User: I have a 72-residue minibinder and its target, a bacterial DsrE/DsrF-like family protein.

Target: MKKFLVVPLMMMMYTGYAQTTDAQLRQNREYTGAVAKQKQYHAIYQLDKNDPKVIQKAIRNINNALNDPRLKGKLQIELVAFSAGTDAYLKGNEYEEALKALVGRGVIVAQCQNTLEERKIPKEQLYDFIALVPSGNGELIIRQAEGWSVVKP

Starting design: VTQAEVYRQLKAALRELKRKYYKSGGADYSKYREARFKLYLKYKKLKKGGTSADYEELDKELREYRRALRSQ

Structure prediction before any mutation:
């Protein structure tokens, strides 16, 4: 009686590295994102580059996060600048109004004091509304220990 | 001289300063930053508005500055 050999062969046809199914693809398409179950969310964004595209992306991504309907009214953000990213906060650049708008949305915009010292940048050359922190890396460490998400845009 | 004409002069000065800095390969960022800060202060003064004499003074300062940039 050879009927048992047919069953193993049928299982081999179904058990290999089966191709991704249309049902799996449809199930993925139906995903709509994580549910924001916590009452508050916190993120610190690090800005260490002076490339205009990177600076503009950081500002855009922060605004997108603040506009996320799952996070609206629940999200606190800090933008900390250090190294070359300090250039985003210096008077005479193109970012003053965008940074003011972030502050108006409750974003903390903070500058590493160590970077100012290392680069010999007088603090009066920062926009007047920029907060000062002793170190950018210290700010990241403290916020991470507090459960803040650490983002690099 | 109008506020708008002075603003054009200021934008030109900033553009020329930036071009000179990047053409040098960023050789002296602190000098560039100080010059940009001085132009920012002129921009804030211009934005506040003023008299015709104020605009004429700013225009003269910006034209002299642009000449200095071109001569090095």
């Amino acid at each position: 009686m050879k009927k048992f050999l047919v069953v193993p062969l049928m299982m081999m046809m179904y058990t290999g590295y089966a191709q991704t199914t249309d049902a799996q693809l449809r199930q993925n398409r139906e995903y709509t994102g994580a549910v924001a179950k916590q009452k508050q969310y916190h993120a610190i964004y690090q800005l260490d580059k002076n490339d205009p595209k990177v600076i503009q992306k950081a500002i855009r991504n922060i605004n997108n996060a603040l506009n996320d309907p799952r996070l609206k009214g629940k999200l606190q953000i800090e933008l900390v600048a250090f190294s070359a990213g300090t250039d985003a906060y210096l008077k005479g650049n193109e970012y003053e109004e965008a940074l003011k708008a972030l502050v108006g949305r409750g974003v903390i915009v903070a500058q590493c004091q160590n970077t100012l010292e290392e680069r010999k940048i007088p603090k009066e050359q920062l926009y007047d509304f920029i907060a000062l922190v002793p170190s950018g890396n210290g700010e990241l460490i403290i916020r991470q220990a507090e459960g803040w998400s650490v983002v690099k845009p | 001289v109008t506020q708008a004409e002075v603003y054009r002069q200021l934008k030109a000065a900033l553009r020329e300063l930036k071009r000179k800095y990047y053409k040098s390969g960023g050789a002296d960022y602190s000098k560039y930053r100080e010059a940009r800060f001085k132009l920012y202060l002129k921009y804030k003064k211009l934005k506040k508005g003023g008299t015709s004499a104020d605009y004429e003074e700013l225009d003269k300062e910006l034209r002299e500055y642009r000449r200095a940039l071109r001569s090095q």

How does the binder sit on the target?

Model: It has no position that can be assigned with confidence, so there are no dependable contacts to describe. All structures and outcomes here are computed predictions, and none comes from an experiment.

User: What does R33E/E34R do in the binder's second helix?

Model: The predicted effect is negative. The mutations swap neighboring charges, leaving the net charge unchanged. Neither version has a reliable pose, so contacts cannot explain the difference. The starting sequence remains the working design.

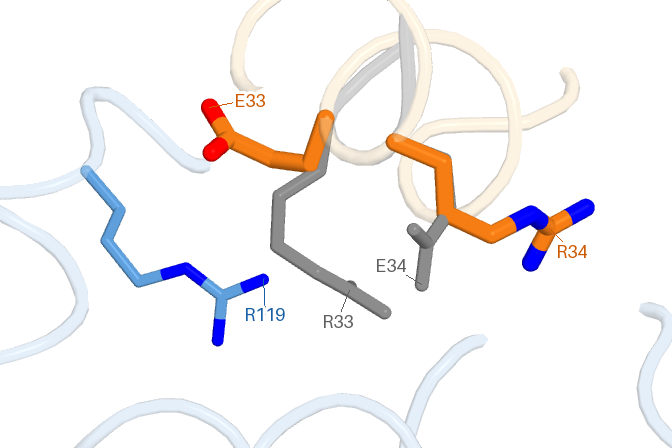
R33E/E34R near target R119, with the old binder laid onto the new pose, old side chains in gray, new ones in orange and target residues in blue. Throughout, dashed lines are the polar contacts of just the one model drawn; the discussion ignores those that don't recur across predictions.

User: What about E34P/K47V, in the same helix?

Model: This pair is expected to hurt. The binder's placement stays uncertain. Proline lacks the backbone NH that a helix uses for hydrogen bonding and may disturb the fold, but its effect cannot be separated from that of V47. Neither is kept.

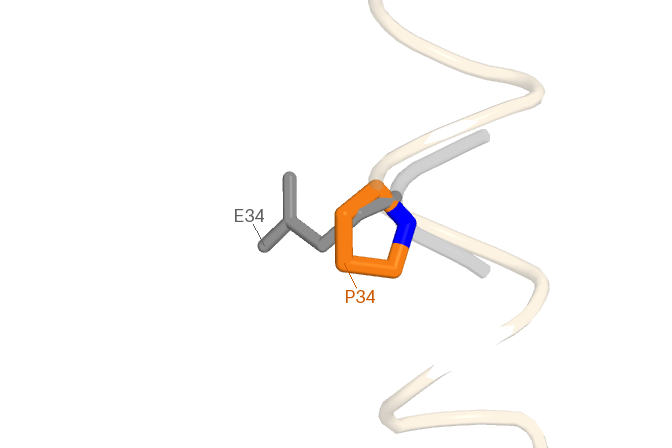
E34P, with the old binder laid onto the new pose and no target residue close enough to draw.

User: And R33N/F37L?

Model: The predicted effect is again negative, and the working design stands. This variant removes a positive charge and an aromatic ring from the second helix. It still finds no clear pose, which leaves the cause open.

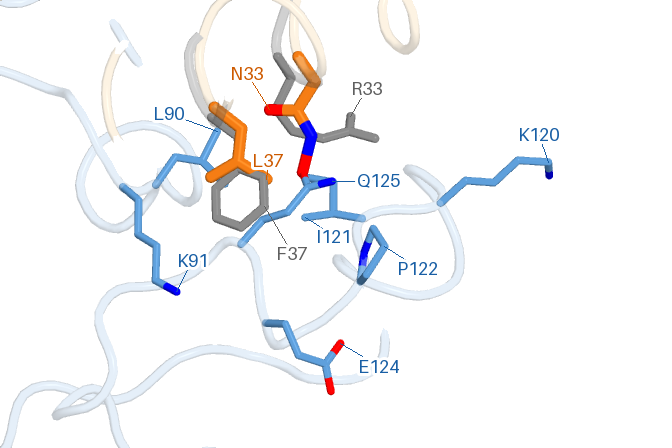
R33N/F37L with target L90, K91, K120, I121, P122, E124 and Q125.

User: What happens with R33T alone?

Model: It is expected to help, and it becomes the working design. The binder now has a defined pose, with T33 resting against target L90 and hydrogen bonding to Q125. Threonine offers both a methyl group and a hydroxyl on a short side chain, which plausibly suits a spot between a nonpolar leucine and a polar glutamine.

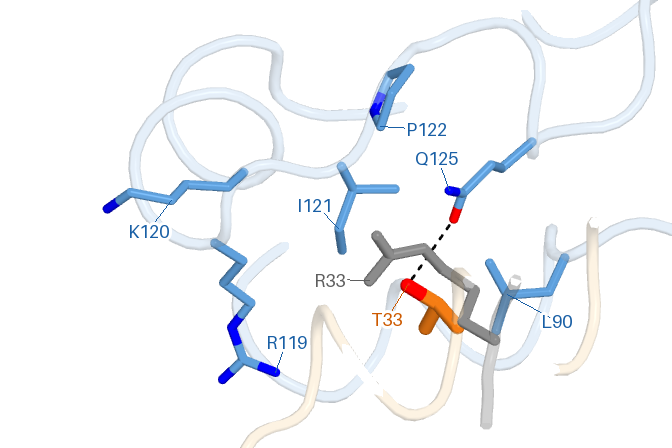
R33T with target L90, R119, K120, I121, P122 and Q125.

User: How does K18R/F37Y fare, with one mutation in each of the first two helices?

Model: The predicted effect is strongly positive, and both are carried forward. K18 only grazes target P52 and Y95, whereas R18 lies against P52, hydrogen bonds to the N50 backbone and forms a salt bridge with D87. Y37 keeps phenylalanine's packing on target E124 and Q125, adding contact with K91 and a hydrogen bond to the E124 backbone. Binder Y22 also comes to rest on target D87. Both new side chains offer more hydrogen bonding, but the credit cannot be divided between them.

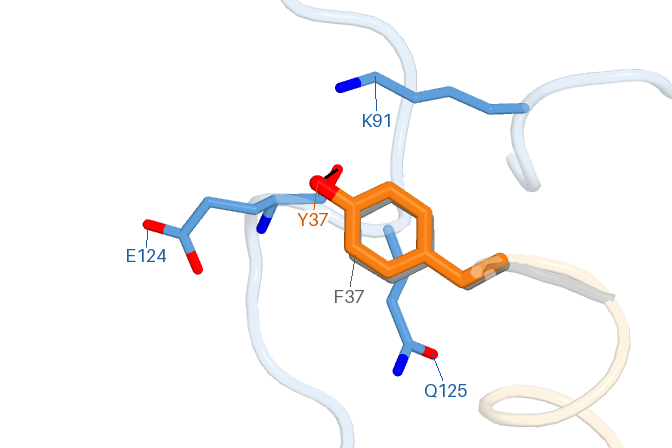
F37Y with target K91, E124 and Q125.

User: What does E34I do in the second helix?

Model: It is expected to hurt badly and is dropped. E34 only brushes target Q125, yet with isoleucine the binder loses its defined pose. So light a contact does not explain this. Glutamate may matter for its charge or for supporting the helix.

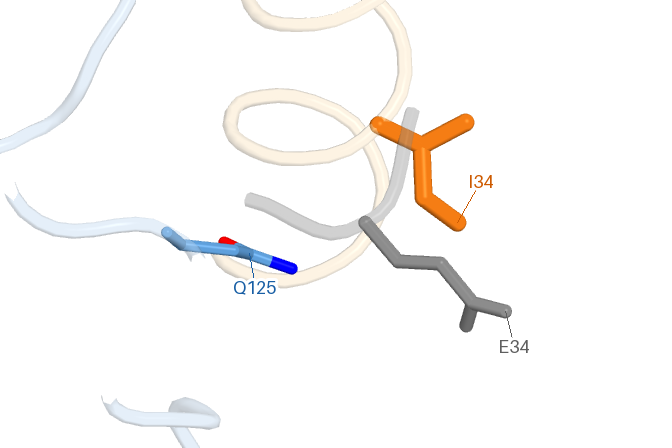
E34I with target Q125.

User: And S30E, a turn earlier?

Model: The predicted effect is strongly negative, so serine stays. S30 sits against target K120, and glutamate might seem a natural partner for that lysine, but the variant has no reliable pose. One possibility is that the longer side chain does not fit.

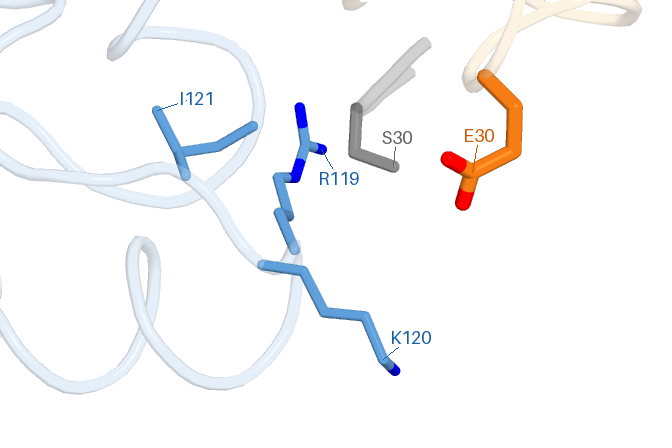
S30E with target R119, K120 and I121, the variant laid onto the earlier design's pose.

User: What about Y29D next door?

Model: Expect it to hurt a great deal. Y29 hydrogen bonds to target D87 and packs against R119 and I121, while the aspartate variant cannot be placed with confidence. Losing the ring and bringing a negative charge near D87 are both likely costs. The working design keeps tyrosine.

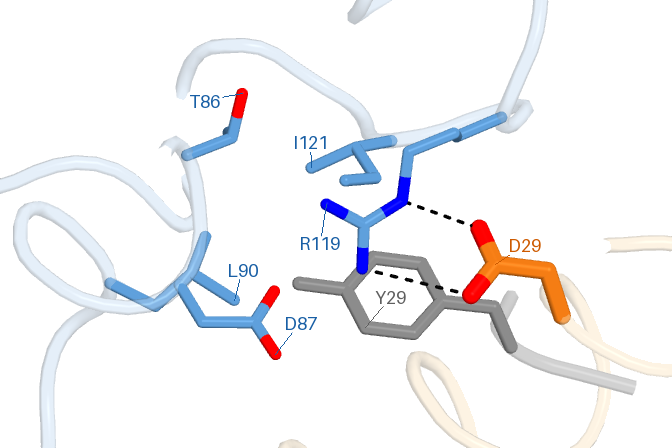
Y29D with target T86, D87, L90, R119 and I121.

User: What comes of K11S/E34M?

Model: The pair has a large negative predicted effect and is discarded. K11, in the first helix, makes only glancing contact with target G92 and N93, as E34 does with Q125, yet the pose becomes uncertain. Replacing E34 alone is already costly with isoleucine, so S11 need not be the cause.

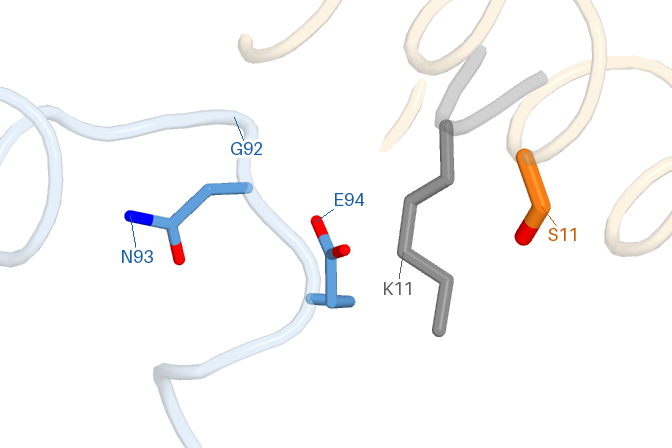
K11S with target G92, N93 and E94.

User: And K11L/L14F, both in the first helix?

Model: These are expected to help, and both join the working design. L11 packs against target N93 and E94, where lysine only skims the loop. F14 rests on target G92, as leucine does. Glycine leaves the backbone exposed, which may suit a flat ring, though neither mutation is tested alone.

Other contacts shift too. Binder Y7 trades its hydrogen bond to target E96 for bonds to the G92 and N93 backbone. Binder R18 now packs on target N50, giving up its backbone bond there and its salt bridge with D87.

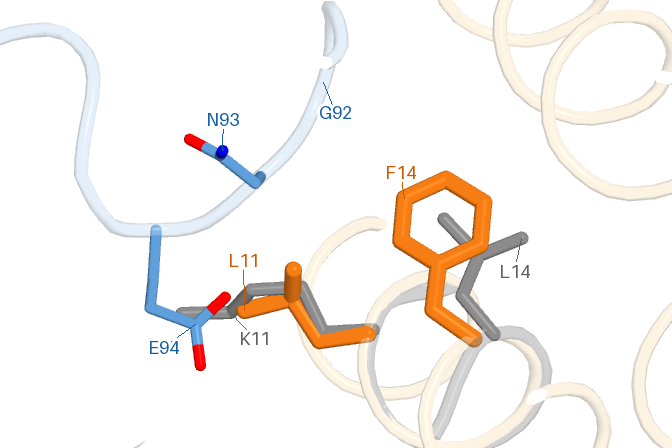
K11L/L14F with target G92, N93 and E94, the old binder laid onto the new pose.

User: What does Y37W do in the second helix?

Model: The predicted effect is strongly negative, so Y37 stays. Tryptophan packs against target K91, E124 and Q125 but lacks tyrosine's hydrogen bond to the E124 backbone. Binder Y29 gains contacts with target A84 and the D87 backbone. However, binder L11 leaves target E94, S30 leaves K120, and T33 loses its bond to Q125. The bulkier ring may shift the whole binder.

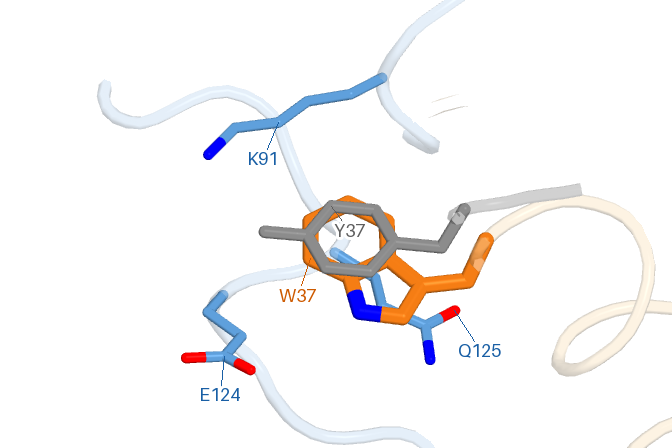
Y37W with target K91, E124 and Q125.

User: How about Y22N, in the first helix?

Model: It is expected to help and is carried forward. Y22 both packs against and hydrogen bonds to target N50, and asparagine keeps only the bond. Meanwhile binder Y29 gains packing on target A84 and T86 and a hydrogen bond to the D87 backbone, although binder S30 loses touch with target K120. The smaller side chain may let Y29 settle more closely.

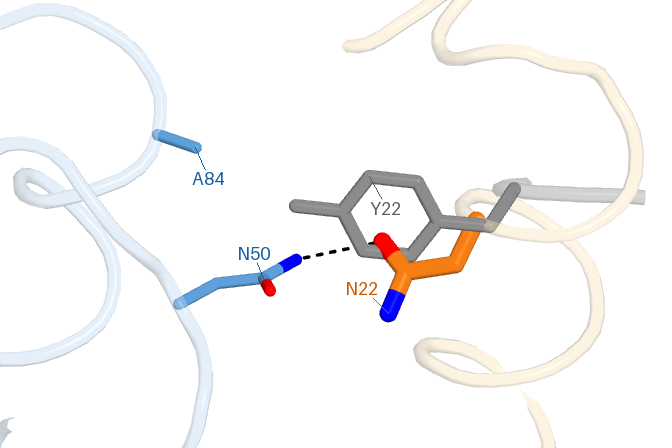
Y22N with target N50 and A84.

User: What happens with Y29Q?

Model: This is expected to hurt severely, and tyrosine is retained. Y29 now packs against target A84, T86, D87, R119 and I121, and hydrogen bonds to both the side chain and backbone of D87. Glutamine reaches only R119, with packing and a hydrogen bond. Binder T33 also loses its packing on target L90 and its bond to Q125, and binder Y37 comes off target E124. A flexible amide apparently cannot stand in for the broad ring.

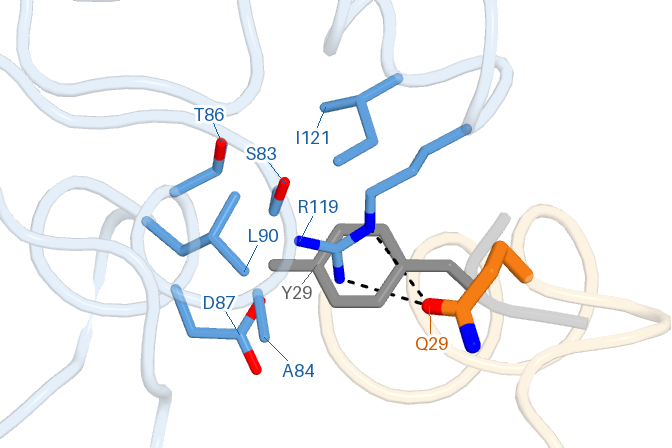
Y29Q with target S83, A84, T86, D87, L90, R119 and I121.

User: And Y40F, further along the second helix?

Model: The predicted effect is negative, so the working design is unchanged. Both rings lie against target K91 and G92, and the contacts do not explain the difference. The only chemical change is the missing hydroxyl, which may be useful beside this polar loop.

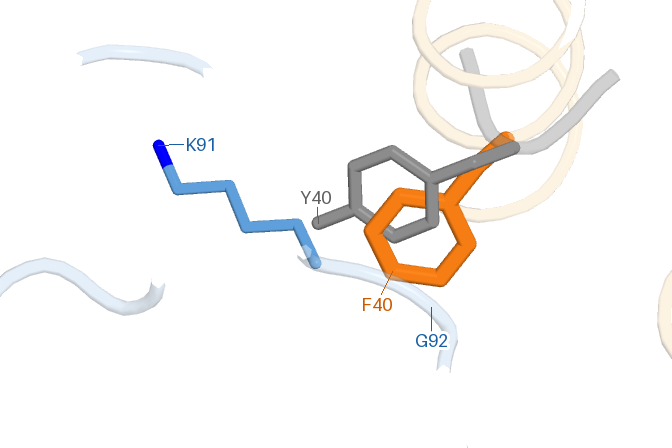
Y40F with target K91 and G92.

User: What about R36F, a turn back?

Model: It is expected to hurt considerably and is not kept. R36 lies along target L90 and hydrogen bonds to the K91 backbone. Phenylalanine does neither and rests on G92. Binder F14 moves from target G92 to D87, L90 and N93, and binder Y7 loses its bonds to the G92 and N93 backbone. Arginine's long stem and hydrogen-bonding tip seem to keep both helices aligned on this loop.

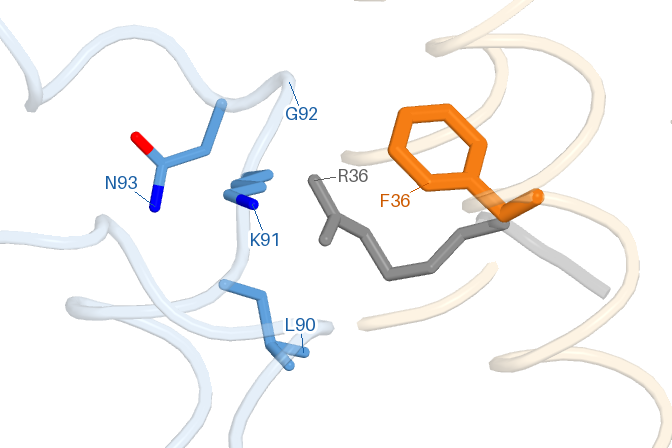
R36F with target L90, K91, G92 and N93.

User: How does Y32W/R36G turn out?

Model: The predicted effect is strongly negative, and both are dropped. In the working design, Y32 packs against and hydrogen bonds to target D87, while R36 holds L90 and K91. The variant has no dependable pose. Tryptophan removes a hydroxyl, and glycine removes a whole side chain and tends to weaken helices, so either could be responsible.

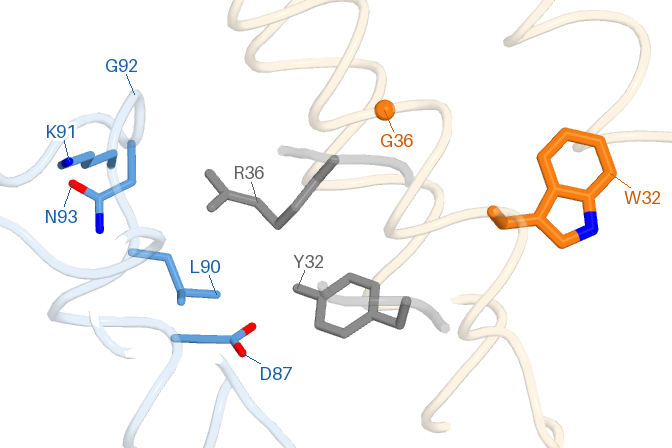
R36G/Y32W with target D87, L90, K91, G92 and N93, the variant laid onto the earlier design's pose.

User: And R36Q by itself?

Model: Glutamine is also expected to hurt a lot, so arginine stays. Q36 hydrogen bonds to the backbone of target G92 instead of K91 and does not pack on L90. Binder F14 again shifts toward target D87, L90 and N93, Y7 loses its backbone bonds, and Y29 leaves target A84. Being polar seems insufficient here without arginine's reach or charge.

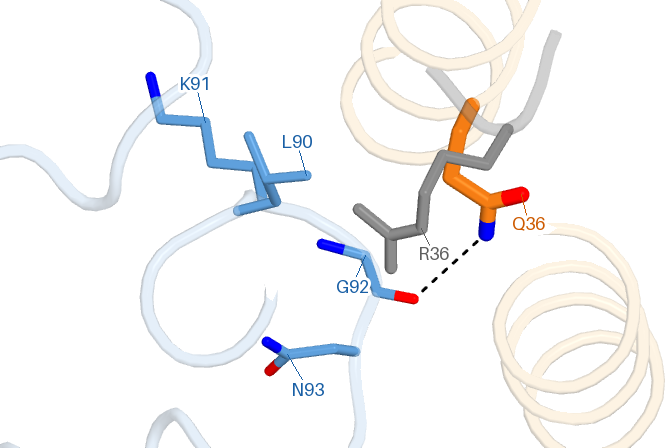
R36Q with target L90, K91, G92 and N93.

User: What does F14Q/Y21Q do in the first helix?

Model: It has a large negative predicted effect and is set aside. F14 covers target G92, while Y21 only brushes N50 and R119. With both rings replaced by glutamine, the binder has no clear placement. The firmer contact makes F14 the likelier loss, but the pair cannot establish that.

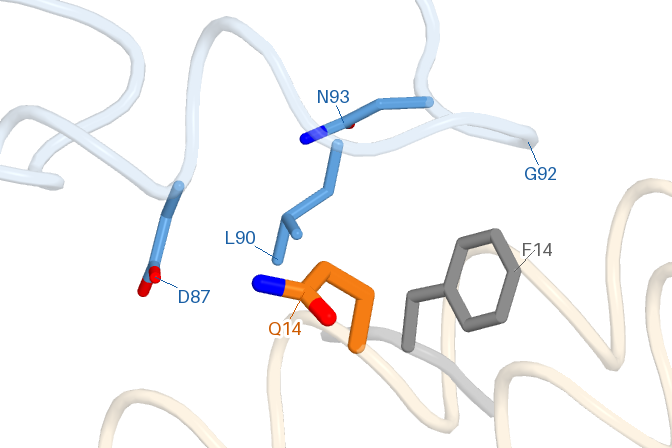
F14Q with target D87, L90, G92 and N93.

User: What about Y29L/Y37H, in the second helix?

Model: The pair is expected to hurt, and the working design stands. L29 makes no lasting target contact, giving up all of tyrosine's packing and its bonds to D87. H37 keeps target Q125 but loses E124. Binder F14 moves from target G92 to D87, L90 and N93, and Y7 loses its backbone bonds. Both side chains may be too small for their sites, though the contacts do not explain why this costs less than Y29Q.

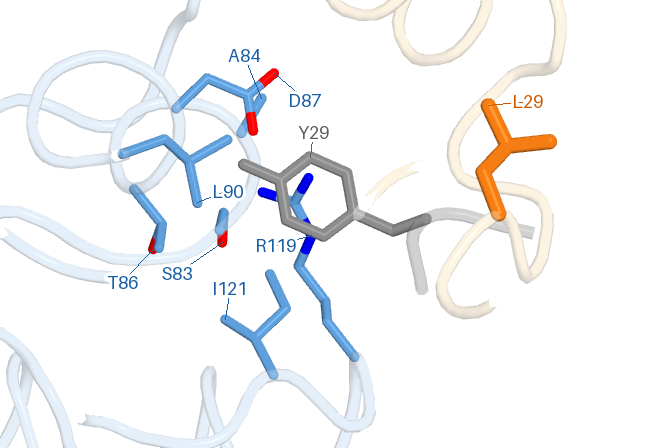
Y29L with target S83, A84, T86, D87, L90, R119 and I121.

User: Which design comes out best overall?

Model: The working design, carrying K11L/L14F/K18R/Y22N/R33T/F37Y. It is predicted to be far better than the start, and its interface is modelled with confidence.

Final design: VTQAEVYRQLLAAFRELRRKYNKSGGADYSKYTEARYKLYLKYKKLKKGGTSADYEELDKELREYRRALRSQ

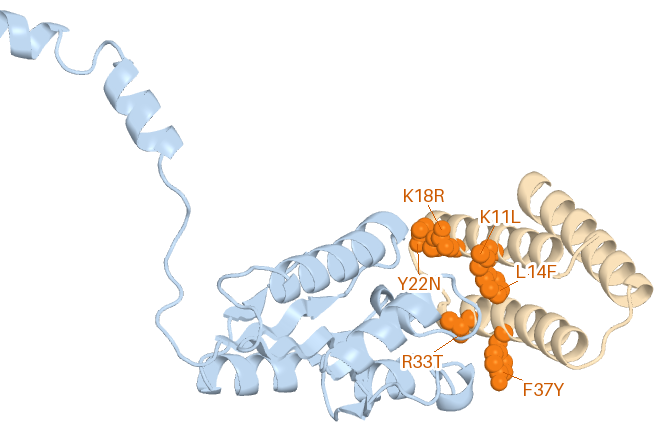
The whole final complex, with the target in pale blue, the binder in pale orange and side chains that differ from the start as orange spheres.

User: What does this target want from a binder?

Model: The predictions favor two helices that share the target's loop from L90 to E94 and also cover the helical patch around D87.

On the binder's second helix, they favor tyrosine at 29, packing between target A84, T86, R119 and I121 while hydrogen bonding to D87, which binder Y32 also engages. Position 33 suits a short threonine that touches target L90 and I121 and bonds to Q125. Position 36 calls for arginine, reaching along target L90 to the K91 backbone. Tyrosine is preferred to tryptophan at 37, against target E124 and Q125, and to phenylalanine at 40, against K91 and G92.

On the first helix, the favored arrangement has Y7 bonding to the backbone of target G92 and N93, with nonpolar L11 and F14 covering that loop. Binder R18 packs on target N50 and P52, and a small polar N22 bonds to N50. The support for L11, F14, R18 and Y37 over the starting residues comes from paired mutations.

The predictions argue against replacing binder Y29 or R36, enlarging the ring at 37, or putting glutamate at 30. They also favor keeping binder E34, even though it has little contact with the target.